# Designing a minibinder for a TonB C-terminal domain-containing protein

The target is a TonB C-terminal domain-containing protein from an unclassified Asticcacaulis.

Target sequence: MCAGGSPALAADYVDLSDLIFYYRPEQTRYRPDHIDATDVDRGQSITLVCSITRYGHLADCEPAGEVDAEAGFVRAAIRNVESWIVADYTRSGTPTEGRQVCVTVRFDLAV

Starting binder sequence: GRPKTRKELRRAVRKLRRELLEVAGIDNENVEEVMVHFFRKMAEAESDKEKREVLSDAVRAIKSMGPIDDEELKRLLRRFFEKNGFPVPPQ

The predicted pose of the binder on its target:
């Protein structure tokens, strides 16, 4: 569903780019205590599937498919995404409550 | 009481924004739009449970904007809703 999902194939999904955000904090910057300089250059990302609540939060976020990221990063990514607030309707006019959205969170090592 | 116009609501929310800056140093441009959103959700709430859920979600949203004690923020936001016509029963 989240890996390259087409709007025509996933009627219960909305595109992240179609959401109107009232609040979307800077993406999580994660630095594990023991990460090497060589690991810093590789970057990490995770794709989450989240539901949108009636209050505009993303909730029930789960990794989409195989997780190749450190568990601490995964938890931080979920916590960050769950702080977002979206409007009740997308730019296209689709109601958001109860819909799912795919979110890719990148671990930003450049800062 | 409850604001009856958009202008009255915006005035109440701006006052809250100033209070959050003074009490917690939260200086975030999104505070006003976020609190307008939750005010609307509070106005749509039909039960005490729903009112508590709205308050809890508002606390989570503002908490993400800066360091503030959870209980202090909850008291501040509860007072905001109550002064503006939406008493929120404690759990």
């Amino acid at each position: 569903m989240c890996a390259g999902g087409s709007p025509a194939l996933a009627a219960d999904y909305v595109d992240l780019s179609d959401l109107i955000f009232y609040y979307r904090p800077e993406q999580t910057r994660y630095r594990p205590d023991h990460i090497d300089a060589t690991d810093v250059d590789r970057g990490q990302s995770i794709t989450l599937v989240c539901s949108i609540t009636r209050y505009g939060h993303l909730a029930d976020c789960e990794p989409a498919g195989e997780v190749d990221a450190e568990a601490g990063f995964v938890r931080a990514a979920i916590r960050n995404v769950e702080s977002w607030i979206v409007a009740d309707y997308t730019r296209s006019g689709t109601p958001t409550e109860g819909r799912q959205v795919c979110v890719t969170v990148r671990f930003d090592l450049a800062v | 009481g409850r604001p009856k116009t958009r202008k009255e609501l915006r005035r109440a929310v701006r006052k809250l924004r100033r209070e959050l800056l003074e009490v917690a140093g939260i200086d975030n441009e999104n505070v006003e739009e976020v609190m307008v959103h939750f005010f609307r959700k509070m106005a749509e709430a039909e039960s005490d449970k729903e009112k508590r859920e709205v308050l809890s979600d508002a606390v989570r949203a503002i908490k993400s904007m800066g360091p503030i004690d959870d209980e202090e923020l909850k008291r501040l936001l509860r007072r905001f809703f109550e002064k503006n016509g939406f008493p929120v029963p404690p759990q």

All structures and binding outcomes here come from computed models of the complex, and none has been measured.

## Histidine 37 to isoleucine and alanine 61 to isoleucine

What happens when the binder's second and third helices each receive an isoleucine? Predicted affinity falls. Binder His37 originally touches target Tyr22 and Ile85 and hydrogen-bonds to the backbone of target Tyr55, while binder Ala61 meets the same Ile85. The variant has no reliable placement; the loss of histidine's hydrogen bond or crowding at position 61 could be responsible.

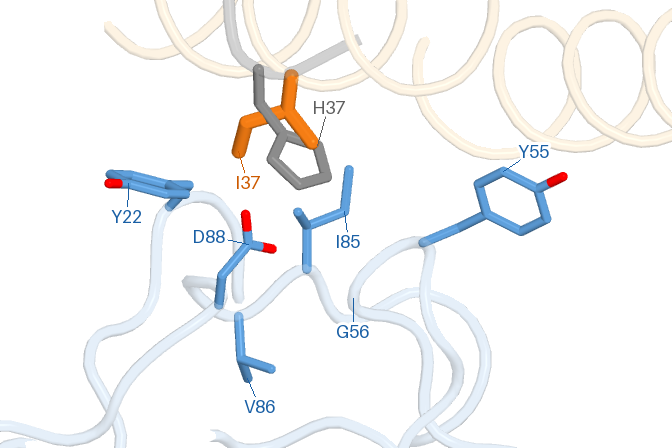
Histidine 37 to isoleucine, with the old side chain in gray, the new one in orange, and target residues including Tyr22, Tyr55 and Ile85 in blue. Here and below, any dashes link polar atoms that lie close in one sampled model; the text follows the consensus of the predictions, so the two can differ.

## Arginine 60 to tyrosine

Does an aromatic ring suit this spot on the third helix? The design scores below the starting one. Binder Arg60 lies against target His57, and a rigid ring may fit there less easily than a flexible chain, though the model leaves tyrosine's contacts uncertain.

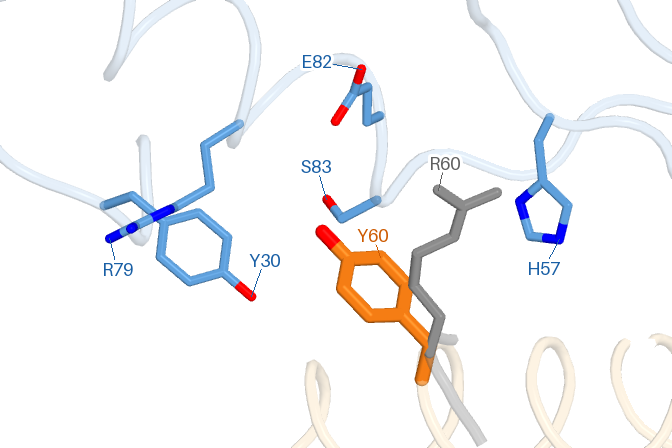
Arginine 60 to tyrosine, near target His57, Glu82 and Ser83.

## Methionine 65 to isoleucine

What comes of exchanging one hydrophobic residue for another, further along that helix? The modelled interaction gets weaker, with no dependable binding arrangement. Binder Met65 rests on target Tyr23, which the shorter, branched isoleucine may struggle to reach.

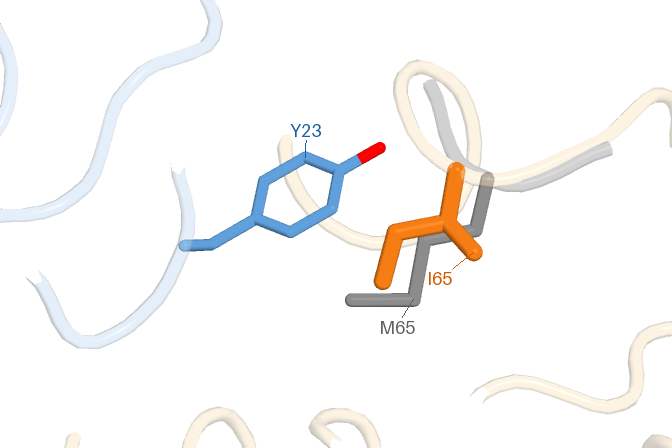
Methionine 65 to isoleucine, overlaid on the earlier pose beside target Tyr23.

## Proline 87 to aspartate

How does the binder respond to a negative charge in a loop? Predicted affinity rises, and Asp87 is carried forward in the best design so far. Neither residue touches the target consistently, so direct contacts do not explain the gain.

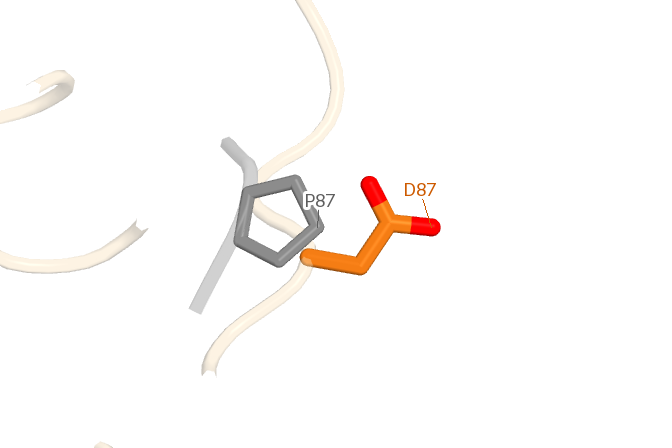
Proline 87 to aspartate, with no target residue near enough to be drawn.

## Glutamate 50 to methionine

What if this acidic residue on the third helix becomes nonpolar? Predicted affinity is far lower than for the best design so far, and the binder's placement becomes uncertain. Binder Glu50 forms a salt bridge with target Arg54. Uncharged methionine cannot make that pairing, which probably explains the drop.

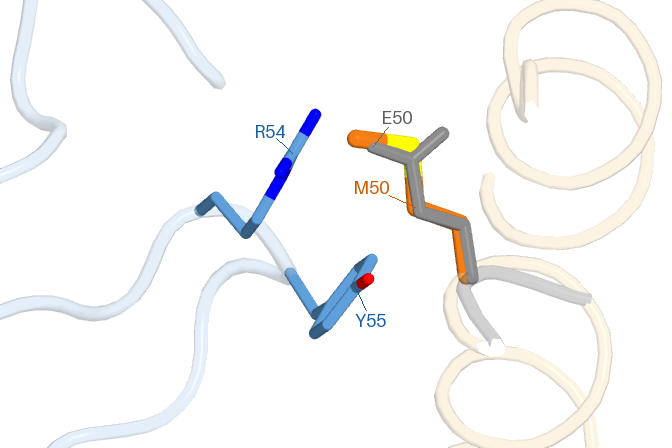
Glutamate 50 to methionine, overlaid on the earlier pose with target Arg54 and Tyr55.

## Glutamate 50 to lysine

How does a positive charge fare in the same place? This design is much less likely to bind, by the model. No convincing complex emerges, but lysine would remove the salt bridge and could also repel the positive target Arg54.

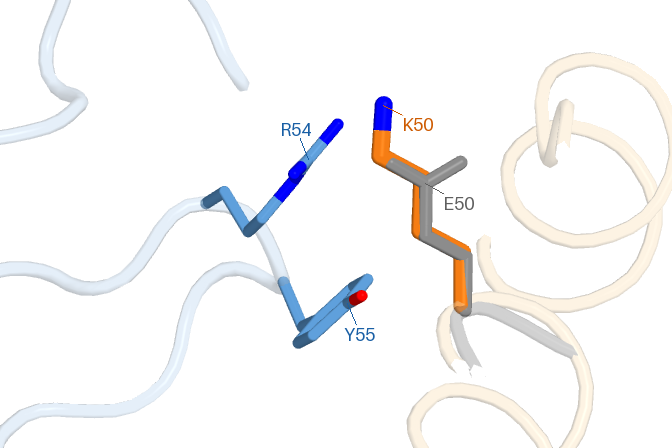
Glutamate 50 to lysine, set on the earlier pose next to target Arg54 and Tyr55.

## Histidine 37 to tryptophan, arginine 60 to histidine and methionine 65 to phenylalanine

What do three new aromatic side chains do across the second and third helices? Predicted affinity falls sharply. In the best design so far, binder His37 and Arg60 hydrogen-bond to the target backbone at Tyr55 and Glu82, respectively, and binder Met65 meets target Tyr23. The new rings may disturb these fits, but their contacts are unresolved and no single replacement can be blamed.

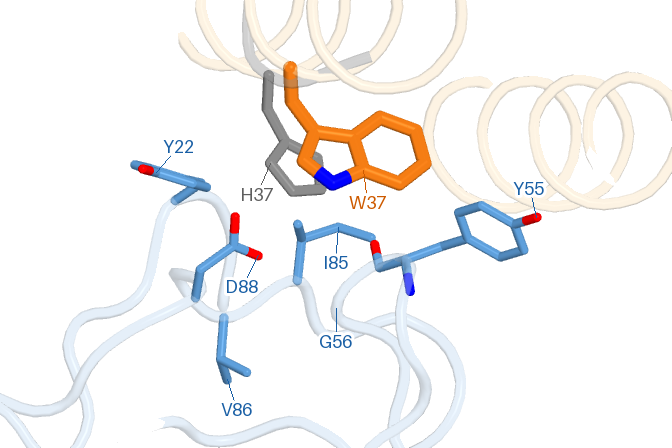
Histidine 37 to tryptophan, overlaid on the earlier pose among target Tyr22, Tyr55 and Ile85.

## Glutamate 33 to isoleucine

Does a branched hydrophobic residue suit this position on the second helix? The modelled interaction gets much weaker, and the binder cannot be placed reliably. Binder Glu33 lies against target Tyr22. Glutamate's flexible carbon stem can pack on a ring, and isoleucine may have the wrong shape to do so here.

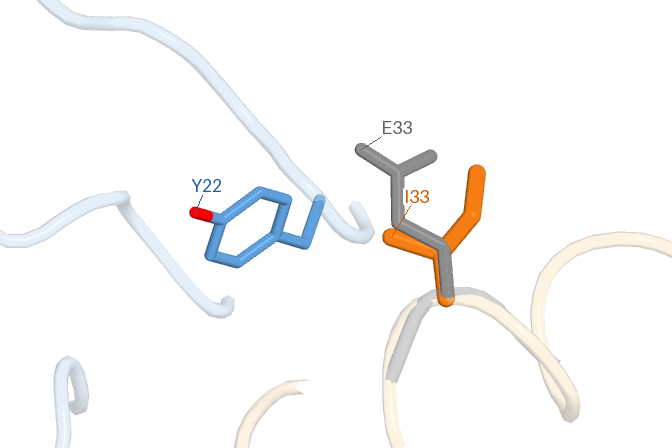
Glutamate 33 to isoleucine, set on the earlier pose beside target Tyr22.

## Glutamate 53 to aspartate, arginine 60 to lysine and alanine 61 to leucine

What follows when three residues on the third helix change size but keep their charge? The design scores far below the best so far, with no trustworthy placement. Binder Glu53 hydrogen-bonds to target Tyr55, and binder Arg60 to the backbone of target Glu82, so shorter side chains might miss these partners. Leucine might also crowd target Ile85, where alanine fits.

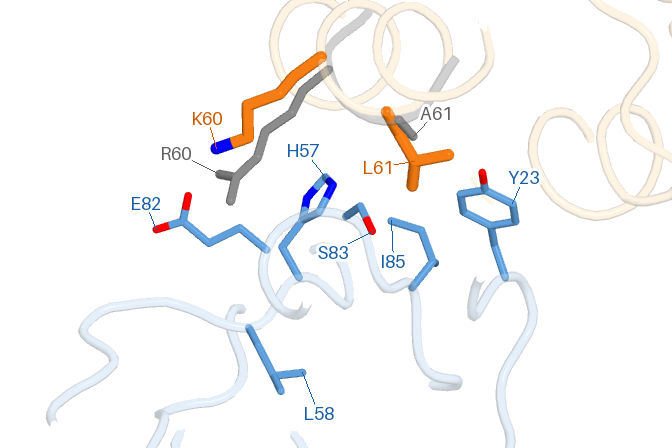
Alanine 61 to leucine and arginine 60 to lysine, overlaid on the earlier pose near target His57, Glu82 and Ile85.

## Arginine 40 to phenylalanine

Can a neutral ring stand in for this arginine on the second helix? Predicted affinity is much lower. In the best design so far, binder Arg40 makes a salt bridge with target Asp88. Losing it is a likely cause, although the variant's own contacts are unclear.

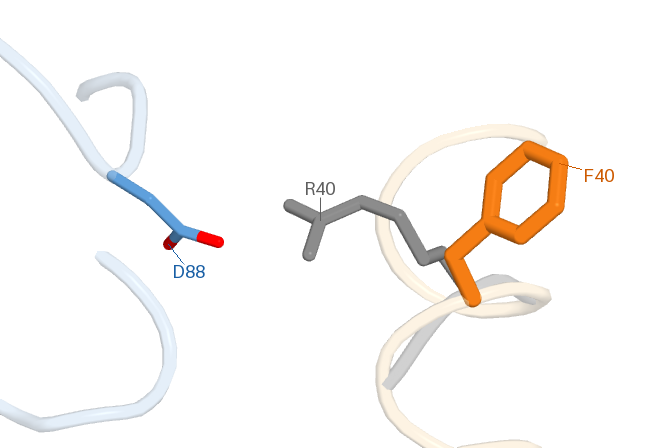
Arginine 40 to phenylalanine, set on the earlier pose with target Asp88.

## Lysine 41 to histidine, serine 64 to alanine and lysine 74 to arginine

What is the effect of one replacement each in the second, third and fourth helices? Predicted affinity rises greatly, and all three are carried forward.

Binder Lys41 touches target Tyr55, hydrogen-bonds to the backbone of target Arg54 and forms a salt bridge with target Asp88. His41 keeps the tyrosine contact and hydrogen-bonds to that aspartate, a dual role that suits a polar ring. Binder Ser64 only grazes target Tyr23 and Ser83, whereas Ala64 settles against Ser83 and hydrogen-bonds through its backbone to target Arg29. Binder Arg60 also gains a bond to the backbone of target Leu58. Position 74 has no lasting contact in either form, so the other two seem likelier contributors, though none is tested alone.

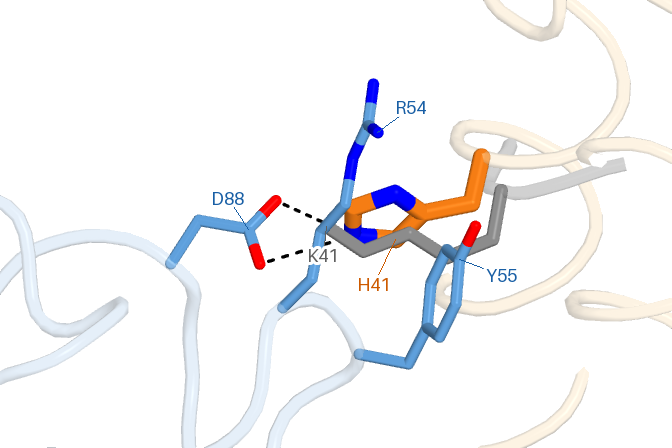
Lysine 41 to histidine, with target Arg54, Tyr55 and Asp88.

## Glutamate 50 to valine

With those replacements in place, how does valine do at position 50? The design is far less likely to bind, by the model, and has no clear bound arrangement. Like methionine and lysine, valine cannot form the salt bridge with target Arg54, again suggesting that the negative charge matters.

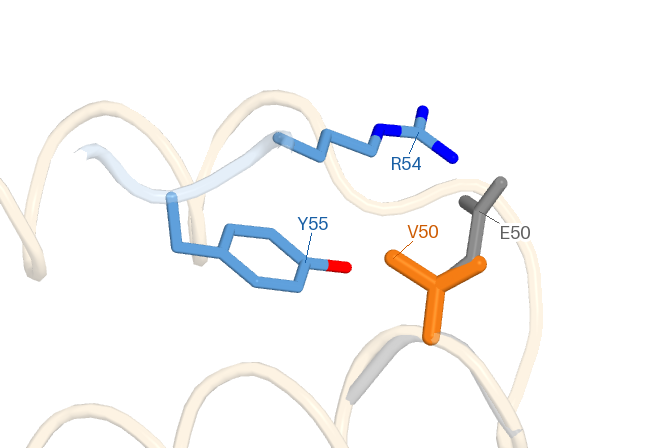
Glutamate 50 to valine, overlaid on the earlier pose beside target Arg54 and Tyr55.

## Glutamate 33 to tyrosine

What does an aromatic residue bring to position 33? Predicted affinity is about the same, and Glu33 stays. Tyrosine lies against target Tyr22, as glutamate does. Elsewhere, the backbone of binder Ala64 gains a hydrogen bond to target Tyr23 while binder Arg60 loses its bond to target Leu58, changes that may offset each other.

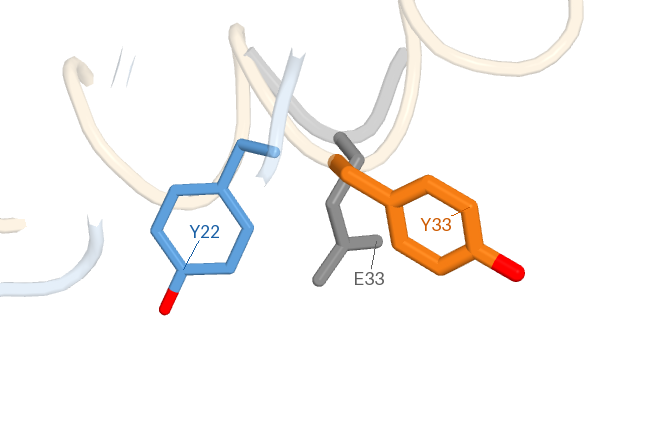
Glutamate 33 to tyrosine, beside target Tyr22.

## Asparagine 30 to tryptophan and alanine 64 to glutamine

How do larger side chains fare at these sites on the second and third helices? The modelled interaction gets far weaker. Binder Asn30 touches target Tyr23, and Trp30 extends to target Tyr22 and Arg24 as well. Binder Gln64 still meets target Ser83, but its backbone bond to target Arg29 is gone, as is the bond from binder Arg60 to target Leu58. The added bulk may shift the binder away from these partners.

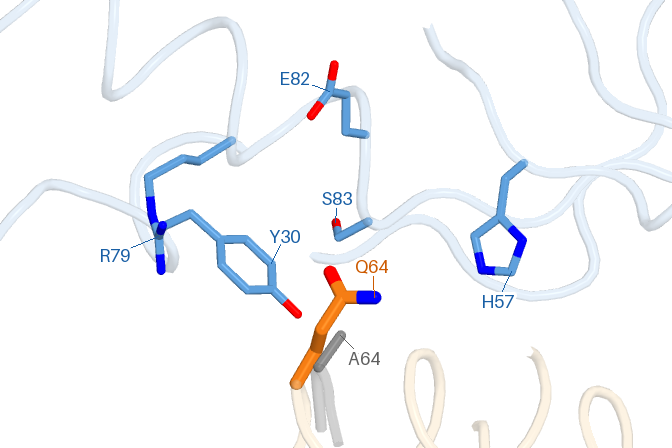
Alanine 64 to glutamine, near target Tyr30, Glu82 and Ser83.

## Histidine 37 to leucine, histidine 41 to asparagine and alanine 61 to isoleucine

What if these two histidines on the second helix are replaced while position 61 grows? Predicted affinity falls steeply, leaving the complex poorly defined. Leucine cannot reproduce the bond from binder His37 to the backbone of target Tyr55, and asparagine lacks the ring that binder His41 lays against that tyrosine. Isoleucine may crowd target Ile85. Any of these could contribute.

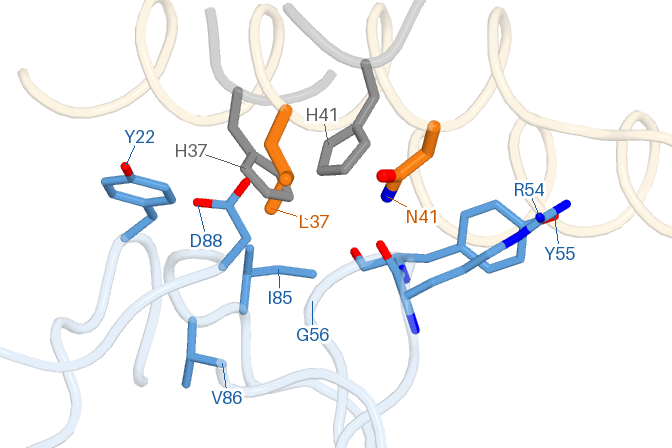
Histidine 37 to leucine and histidine 41 to asparagine, with target Tyr22, Tyr55, Ile85 and Asp88.

## Asparagine 30 to methionine

Does a flexible hydrophobic residue suit position 30? The design scores far below the best so far. Binder Asn30 rests on target Tyr23, but Met30 meets target Tyr22 instead, and binder Glu33 loses its contact with that ring. Methionine may be displacing its neighbor while leaving its own site unfilled.

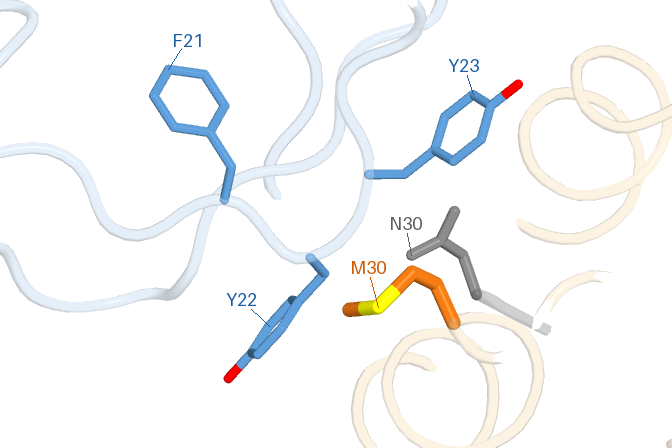
Asparagine 30 to methionine, near target Phe21, Tyr22 and Tyr23.

## Asparagine 30 to serine and aspartate 57 to serine

What happens with a small polar residue on each of the second and third helices? Predicted affinity is higher, and both serines join the best design so far. Binder Ser30 keeps the contact with target Tyr23. Binder Asp57 touches target Tyr55 and His57 and hydrogen-bonds to the latter; Ser57 still touches the tyrosine and bonds to the histidine through its backbone. Binder Arg60 gains a hydrogen bond to target His57 too, perhaps freed by the loss of a nearby negative charge. Neither serine can be credited alone.

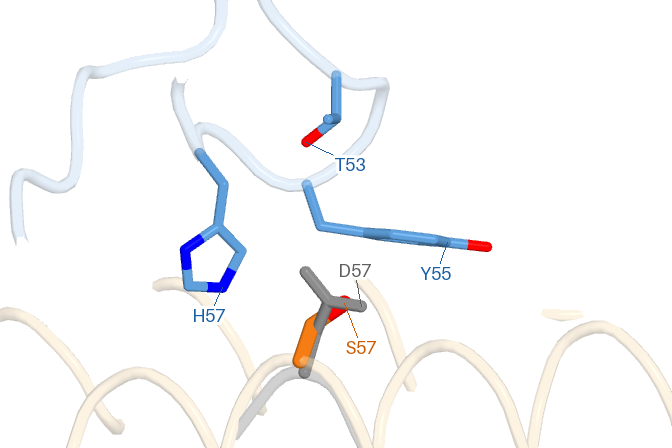
Aspartate 57 to serine, with target Thr53, Tyr55 and His57.

## Serine 30 to leucine, valine 34 to threonine and glutamate 50 to glutamine

How do two polarity changes on the second helix combine with a neutral residue at position 50? Predicted affinity is much lower. Binder Leu30 still meets target Tyr23, but Thr34 only brushes target Tyr22 and Tyr23, where valine packs against target Tyr22 and Ile85. Binder Gln50 has just a faint contact with target Arg54 in place of the salt bridge. Binder Glu33 also leaves target Tyr22, and binder Arg60 loses its bond to target His57. The missing charge fits the earlier results at position 50, but may be only part of the cause.

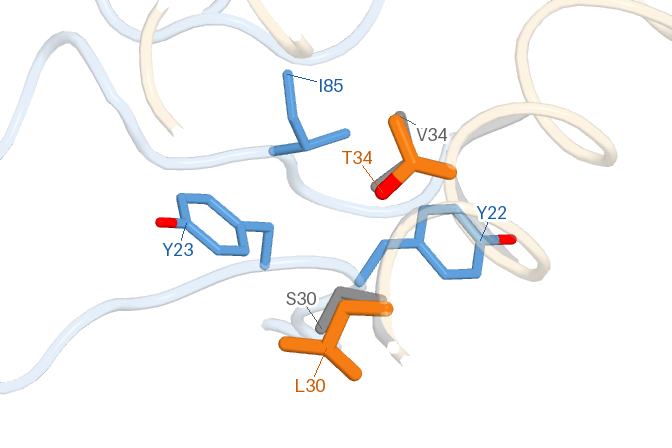
Valine 34 to threonine and serine 30 to leucine, near target Tyr22, Tyr23 and Ile85.

## Valine 34 to alanine, alanine 61 to threonine and alanine 64 to valine

What comes of moving bulk from the second helix to the third? The modelled interaction gets much weaker. Binder Ala34 loses valine's contacts with target Tyr22 and Ile85. Binder Thr61 stays on Ile85, now joined by binder His37, and adds a hydrogen bond to target His57, while binder Val64 reaches target Tyr23 as well as Ser83. However, binder Ser57 and Arg60 both lose their bonds to target His57, and the losses appear to outweigh the gains.

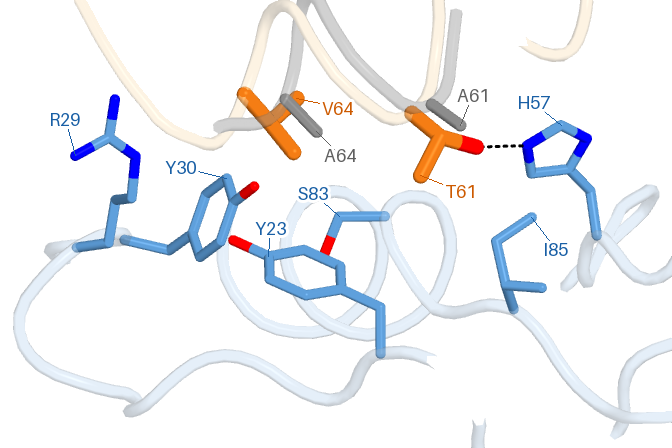
Alanine 64 to valine and alanine 61 to threonine, with target Tyr23, His57, Ser83 and Ile85.

## What this target wants from a binder

The best design overall has far higher predicted affinity than the start, and its interface is modelled with confidence. It combines proline 87 to aspartate, lysine 41 to histidine, serine 64 to alanine, lysine 74 to arginine, asparagine 30 to serine and aspartate 57 to serine.

Final binder sequence: GRPKTRKELRRAVRKLRRELLEVAGIDNESVEEVMVHFFRHMAEAESDKEKREVLSSAVRAIKAMGPIDDEELRRLLRRFFEKNGFDVPPQ

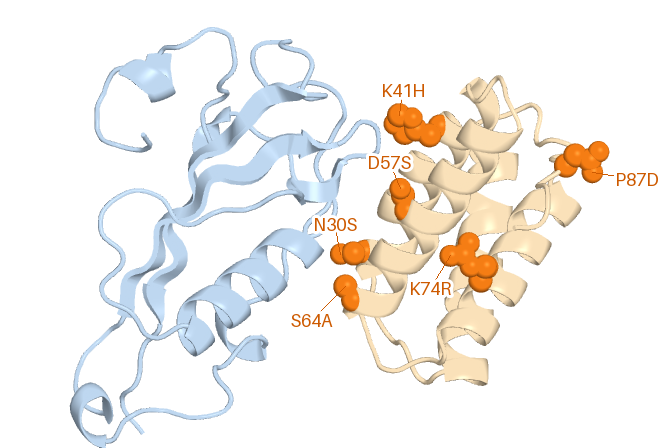
The whole final complex, with the target in pale blue, the binder in pale orange and the side chains that differ from the start as orange spheres.

The predictions favor a binder whose second and third helices supply well-placed polar partners. The clearest preference is for a negative charge at binder position 50, facing target Arg54. Near target Asp88, the favored design has arginine at 40 and histidine at 41. Binder His37 and Glu53 hydrogen-bond to target Tyr55, with binder Val54 and Ser57 packed against it, and the long binder Arg60 reaches target His57 and the backbone of target Leu58 and Glu82.

Around these bonds, the models favor close packing. Hydrophobic binder Val34, Phe38 and Ala61 cover target Ile85, and binder Ala64 meets target Ser83. A small polar residue at binder position 30 and methionine at 65 suit target Tyr23, while either glutamate or tyrosine at 33 suits target Tyr22.

The predictions argue against removing the charge at binder position 40 or 50, placing isoleucine at 33 or 65, or putting a large hydrophobic residue at 30. Designs that replace binder His37 or enlarge Ala61 or Ala64 also score lower, though those replacements appear only alongside others, so their individual effects remain uncertain.